The binder covers a surface made of strands bearing aromatic side chains, a short loop of serine and arginine, and a helical stretch where basic and hydrophobic residues mix. This surface belongs to a nitroreductase family deazaflavin-dependent oxidoreductase from Ktedonobacterales.

Target sequence: MTTDSLQSTTQANASEKAPAIFTLINRLMIPLLRSPLHGIASHTLVLLSFQGRKTGKTYTFPTGYTQQGNQIEVISSRSWWKNLRGNARVTLWLRGKKRTGEAEVFYGDETVAQALIPLAGRSRQMRKLYEIELDAQGQPEEEGVRRAALATALVRVRLDP

The starting design, a helical minibinder of 84 residues: SEEAREAVREALEYLEEKVEKSKGNDKKVIEYFQLAVFVALAFGVSSLSDEAKEILKRMASYVPEDDPESDALFELFEALLAAD

Predicted complex (target, then binder):
């Protein structure tokens, strides 16, 4: 493939304002979710949707999650969490079902640090991304976790019945 | 195959070079990162070499803040790495 061919393809894709990467993901995810492999994708990714507070724009994107009972937790180093302050309402597409709930946000605090520990414990790639080392017992090192938490958000969604 | 893994790594290196040359042009940075994420999805993130994953991480560091498309790309990238 020539450089011009690649740049032309990239420019054409990028000129479609409405189709953020989530639109491409939906086009790829629908065939995957209809295949025998759907269990892998639906157990690791949730689609999260809400409106931006300043612009009214709708944010919709896939993100990693964990779930305990009726609570969904999402960890992010991005700034979109600022749109969810004040227990904002959110929509989720969770394992093929549309759900709604109320988001509570924690940023830069001990709650976030506690949420980072299991993520850093199970994922070498996340440890590298967040610059968290392991201690002598093979556990995420406390100071690294606290440092990472200072610039990290935890979004906890309580799902509606 | 090792040949396919090497070809993907080389493609990602090329895209990283383009992102680095495009610093200050958010639109082009987003375009090149989008293509890199698409390549990783199509190939299979778990099949990428560690070097290829590091290239993606470096490219992600150039992605602008406060933009729904950029946030969507970054969240997908992060979720894929976490699942690996």
């Amino acid at each position: 493939m020539t450089t011009d061919s690649l740049q032309s393809t990239t420019q054409a894709n990028a000129s479609e304002k409405a189709p953020a990467i989530f639109t491409l993901i939906n086009r790829l995810m629908i065939p995957l979710l209809r295949s025998p492999l759907h269990g892998i994708a639906s157990h690791t990714l949730v689609l999260l949707s809400f409106q931006g507070r300043k612009t009214g724009k709708t944010y919709t994107f896939p993100t990693g999650y964990t779930q305990q009972g009726n609570q969904i937790e999402v960890i992010s180093s991005r700034s979109w969490w600022k749109n969810l302050r004040g227990n904002a309402r959110v929509t989720l597409w969770l394992r093929g079902k549309k759900r709604t709930g109320e988001a509570e946000v924690f940023y830069g605090d001990e709650t976030v640090a506690q949420a980072l520990i299991p993520l850093a414990g199970r994922s070498r790639q996340m440890r590298k991304l967040y610059e968290i080392e392991l201690d002598a017992q093979g556990q995420p090192e406390e100071e690294g976790v606290r440092r990472a938490a200072l610039a990290t958000a935890l979004v906890r969604v309580r799902l509606d019945p | 195959s090792e040949e396919a893994r090497e070809a993907v790594r080389e493609a990602l290196e090329y895209l990283e070079e383009k992102v680095e040359k495009s610093k200050g042009n958010d639109k082009k940075v987003i375009e090149y990162f989008q293509l890199a994420v698409f390549v990783a999805l199509a190939f299979g993130v778990s099949s990428l070499s560690d070097e290829a994953k590091e290239i993606l991480k470096r490219m992600a560091s150039y992605v602008p803040e406060d933009d729904p498309e950029s946030d969507a790309l970054f969240e997908l990238f992060e979720a894929l790495l976490a699942a690996d």

Helix 4 of the binder supplies most of the starting contacts, helped by the preceding loop and by helices 2 and 3. All structures and binding effects here are computed rather than measured. Each mutant is made from, and compared with, the best design so far, called the reference.

## Mutant 1: E31W+L81Q

The predicted effect of E31W+L81Q is negative. In the reference, E31 on helix 2 has no stable target contact, while L81 on helix 4 rests against target M126. The mutant cannot be placed reliably on the target. Either the bulky tryptophan or the loss of a hydrophobic partner for M126 could be responsible, and neither mutation is kept.

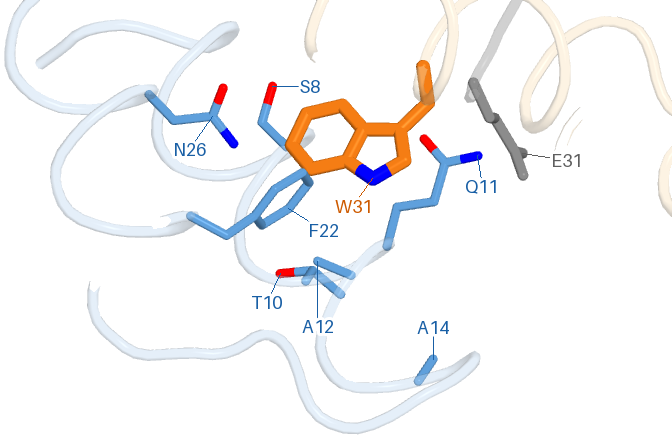
E31W near target Q11, F22 and N26, with the old side chain gray, the new one orange and target residues blue. Here and below, any dashes link polar atoms that lie close in one sampled model; the discussion ignores those that don't recur across predictions.

## Mutant 2: P68I

P68I leaves predicted affinity about the same. Early in helix 4, the proline touches target K57 and Y59, whereas isoleucine touches F50 and Y59. The binder shifts, gaining contacts such as one from its E69 to target F22 but losing others, including the salt bridge from its E65 to target R78. These changes may cancel, and P68 stays.

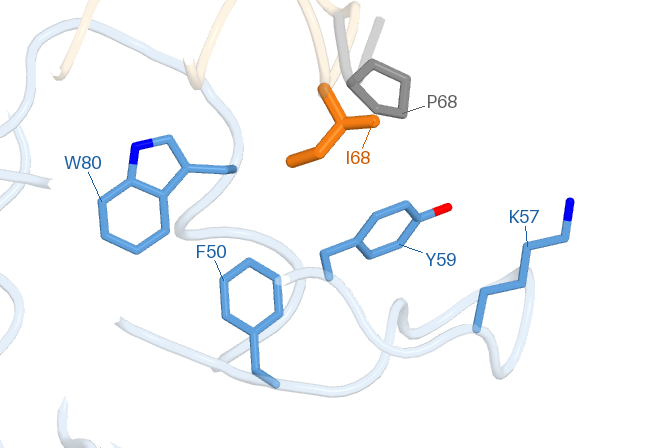
P68I with target F50, K57, Y59 and W80.

## Mutant 3: S70A+F74Y

With S70A+F74Y, the modelled interface improves. Both helix 4 positions face target R78: before and after, residue 70 grazes it and the ring at 74 lies against it. The pose moves and binder F38 leaves target L28, so the contacts offer no clear explanation. Alanine may stabilize the helix, or tyrosine may better suit the polar surroundings. Both mutations enter the reference.

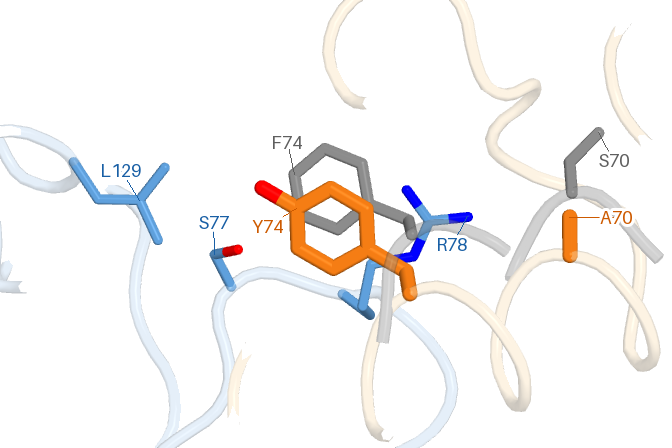
S70A+F74Y with target S77, R78 and L129.

## Mutant 4: V63W

V63W brings a large predicted loss. The valine, in the loop before helix 4, only brushes target R78, and with tryptophan there is no dependable pose. The big ring may disturb binder P64, E65 and D66, which hold target R78 and S79. Valine is retained.

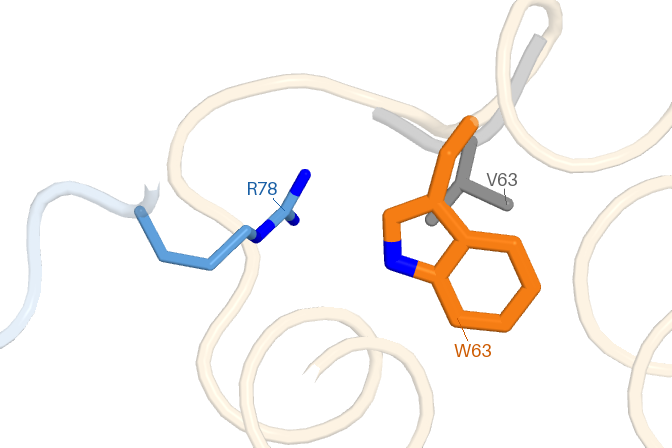
V63W beside target R78, with the mutant laid onto the reference pose.

## Mutant 5: P68V

The modelled interaction is essentially unchanged by P68V. Although the pose shifts, valine sits against target Y59 as proline does. Together with P68I, this suggests that several modest nonpolar side chains can serve here. The reference keeps proline.

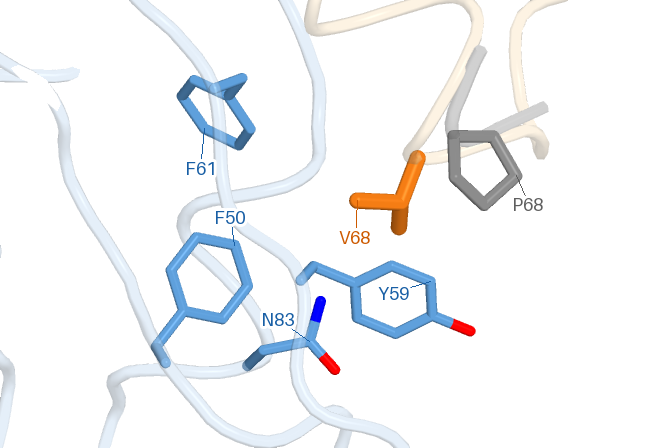
P68V with target F50, Y59, F61 and N83.

## Mutant 6: K57I

Predicted affinity rises sharply with K57I. On binder helix 3, the lysine hydrogen-bonds to target Q125 but puts its positive charge close to target K128. Isoleucine instead packs against target K128 and L129. As the pose adjusts, binder K53 meets target Q125, and binder E78 gains packing and a hydrogen bond with target Y130.

Replacing charge repulsion with nonpolar contact probably outweighs the lost hydrogen bond. A lysine such as target K128 has a long hydrocarbon stem, so it can be a packing surface as well as a charge. K57I is carried forward.

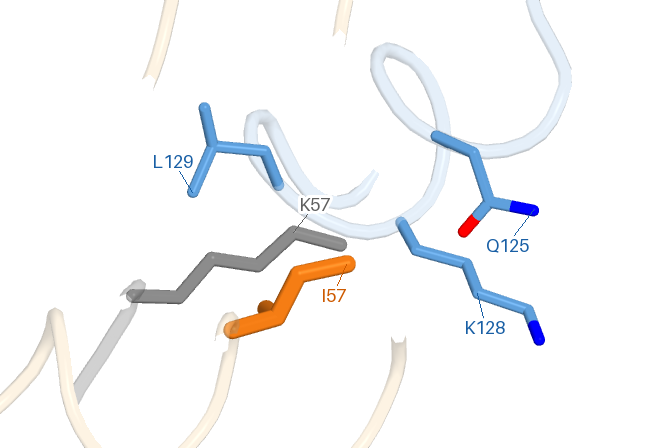
K57I with target Q125, K128 and L129.

## Mutant 7: Y74F+L76N

The modelled interface deteriorates badly with Y74F+L76N. In the reference, these helix 4 residues lie against target R78 and P62 respectively; the mutant's placement is too uncertain to assign contacts. Since phenylalanine at 74 is compatible with the starting pose, suspicion falls on the polar asparagine facing P62, though the pair does not isolate it. Both are dropped.

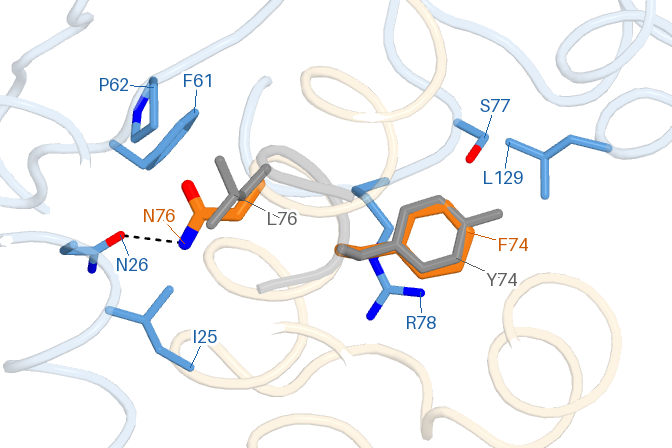
Y74F+L76N with target F61, P62, S77 and R78.

## Mutant 8: E54D+A82D

E54D+A82D gives a predicted gain. On helix 3, E54 forms a salt bridge with target K128, whereas the shorter D54 bridges to target R124 while still touching K128. On helix 4, residue 82 contacts target M126 both before and after. The pose shifts, and binder I57 now also reaches target Q125. The new arrangement of acids may suit this basic stretch better, but neither mutation can be credited alone. Both join the reference.

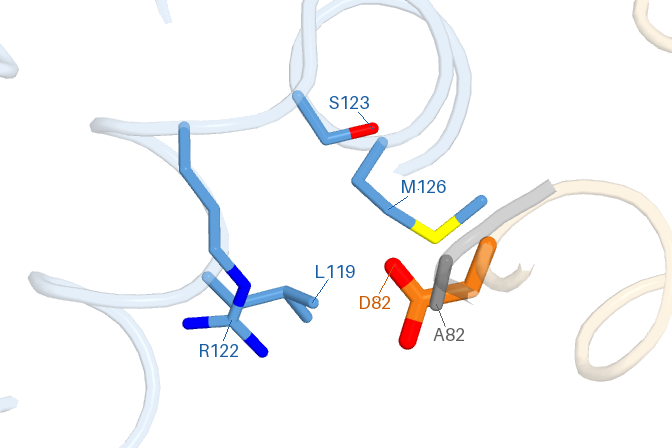
A82D with target L119, R122, S123 and M126.

## Mutant 9: A7T

The predicted effect of A7T is neutral. Alanine on helix 1 has no consistent partner, while threonine reaches target L24. This contact, away from the main interface, apparently adds little, and the mutation is not adopted.

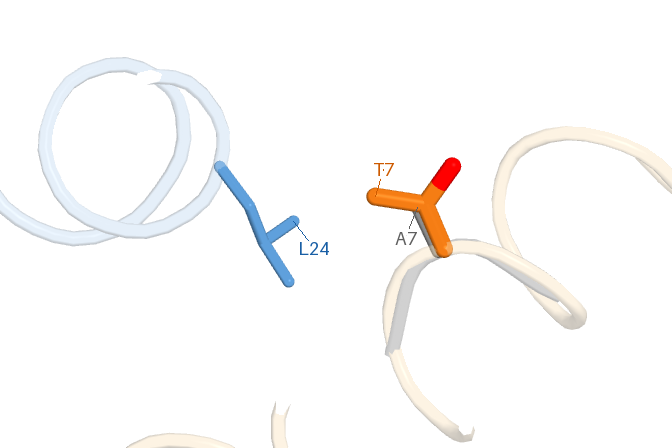
A7T beside target L24, with the reference binder laid onto the new pose.

## Mutant 10: E78A+D82A

Predicted affinity holds about level with E78A+D82A. On helix 4, E78 lies against target M126, L129 and Y130 and hydrogen-bonds to Y130; alanine only skims M126 and L129. Residue 82 keeps its M126 contact.

A well-connected side chain can therefore be dispensable, perhaps because burying a charge costs about as much as its contacts return. The result also hints that D54 drives the gain in mutant 8, although the two alanine mutations could be offsetting each other. The reference stands.

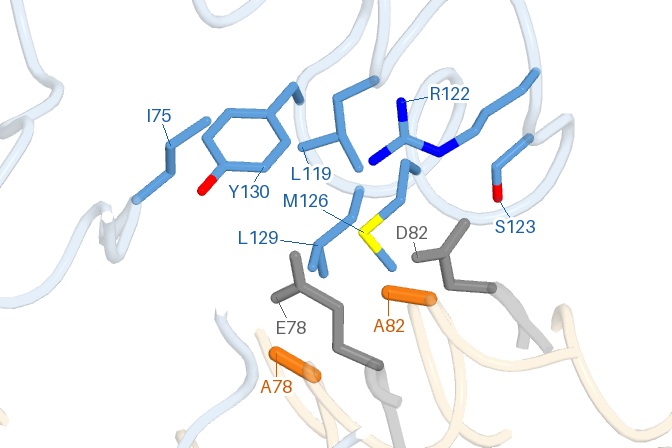
E78A+D82A with target R122, M126, L129 and Y130.

## Mutant 11: A7F+K53R

The modelled interaction gets weaker with A7F+K53R. Neither residue at position 7 makes a lasting target contact, and arginine on helix 3 touches target Q125 as lysine does. Nearby, however, binder D54 loses target R124 and K128, and binder I57 loses Q125. The larger arginine may unsettle its neighbors, though an indirect effect of phenylalanine is also possible. Neither is kept.

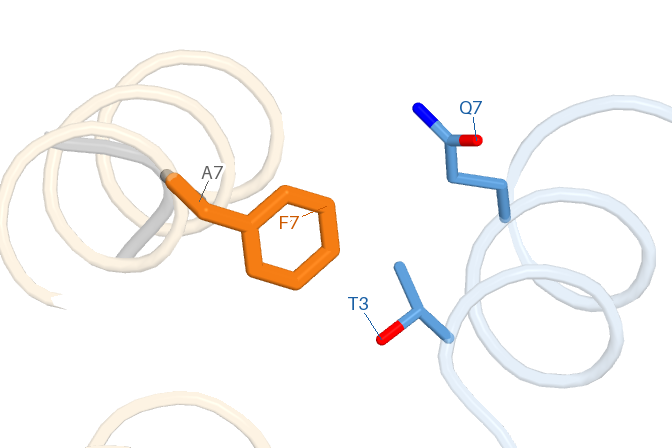
A7F with target T3 and Q7.

## Mutant 12: A60K

A60K produces a predicted loss. The helix 3 alanine has no steady partner, while lysine packs against target L129 and hydrogen-bonds to its backbone. But the binder shifts, losing the same D54 and I57 contacts as in mutant 11. The new bond seems too little compensation, and added positive charge may be unwelcome near this basic stretch. A60 stays.

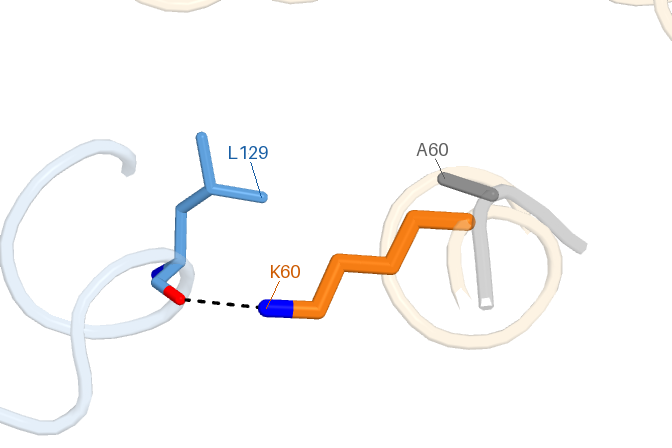
A60K beside target L129, with the reference binder laid onto the new pose.

## Mutant 13: A79I

Predicted affinity falls with A79I. Alanine on helix 4 touches target T63, and isoleucine extends that contact to L45 and P62. Again the pose moves, separating binder D54 from target R124 and K128, and binder I57 from Q125. The extra bulk may lever helix 3 out of position, so the reference keeps alanine.

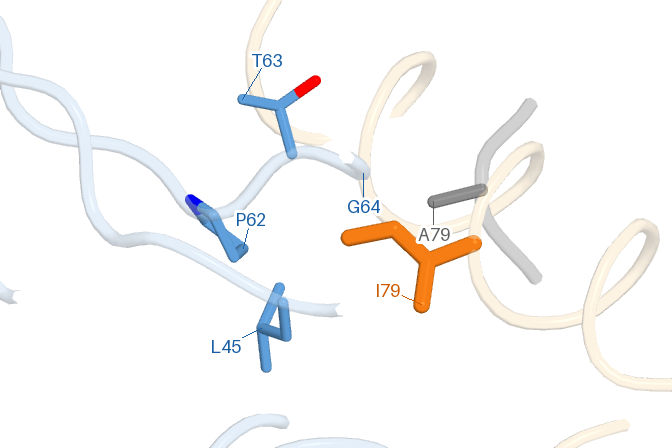
A79I with target L45, P62, T63 and G64.

## Mutant 14: K28Y

K28Y makes no appreciable difference to predicted affinity. The helix 2 lysine has no regular target contact, and tyrosine only just reaches target Q11. A shift also brings binder F38 against target I25, but these peripheral contacts appear to count for little. K28 is retained.

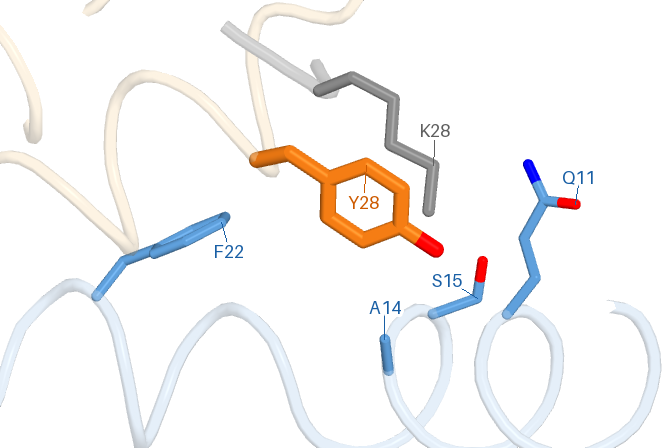
K28Y with target Q11, A14, S15 and F22.

## Mutant 15: L15F+V39T

L15F+V39T yields neither a clear predicted gain nor a loss. The pose shifts, but these positions, on helices 1 and 2, have no persistent target contact before or after, which probably explains the tolerance. The reference is unchanged.

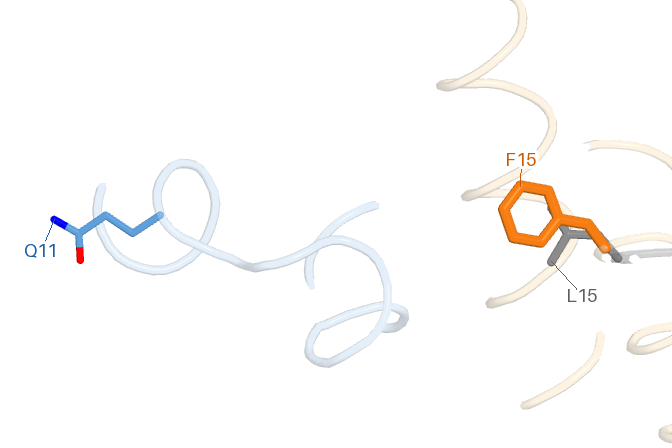
L15F with target Q11.

## What the target wants

The best design is mutant 8, which carries E54D+K57I+S70A+F74Y+A82D. Its modelled interface is confident and represents a large predicted gain over the start.

Its sequence: SEEAREAVREALEYLEEKVEKSKGNDKKVIEYFQLAVFVALAFGVSSLSDEAKDILIRMASYVPEDDPEADALYELFEALLDAD

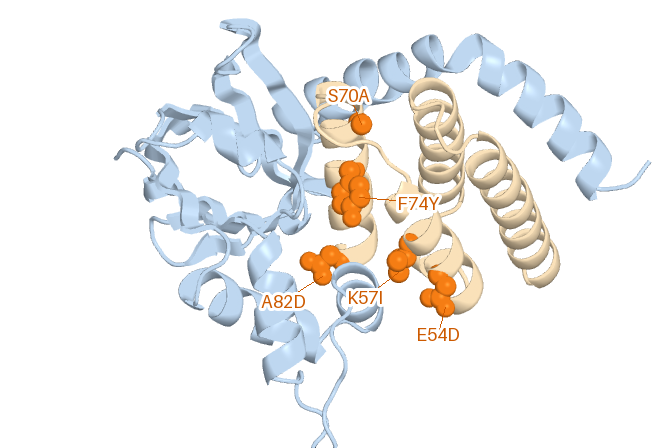
The whole final complex, with the target pale blue, the binder pale orange and side chains that differ from the start as orange spheres.

The predictions favor a helix 4 that mixes nonpolar packing with polar anchors. Binder A72, L76 and a small A79 cover target F61, P62 and T63, and L81 meets target M126. Proline, valine or isoleucine at 68 serves against target Y59. Binder E65 and D71 form salt bridges with target R78, which also contacts the ring of binder Y74, while binder E75 hydrogen-bonds to target T63, S76 and W80. These three acids are never mutated, so their importance is inferred from structure alone.

On helix 3, the clearest predicted preference is for hydrophobic isoleucine over lysine at 57, facing target K128 and L129. An aspartate at 54, paired with target R124, accompanies a further predicted gain.

The predictions argue against lysine at binder 57 or 60, added bulk at 63 or 79 and, less certainly, polar replacements at 76 or 81. They favor keeping helices 3 and 4 seated together over adding contacts that disturb that fit.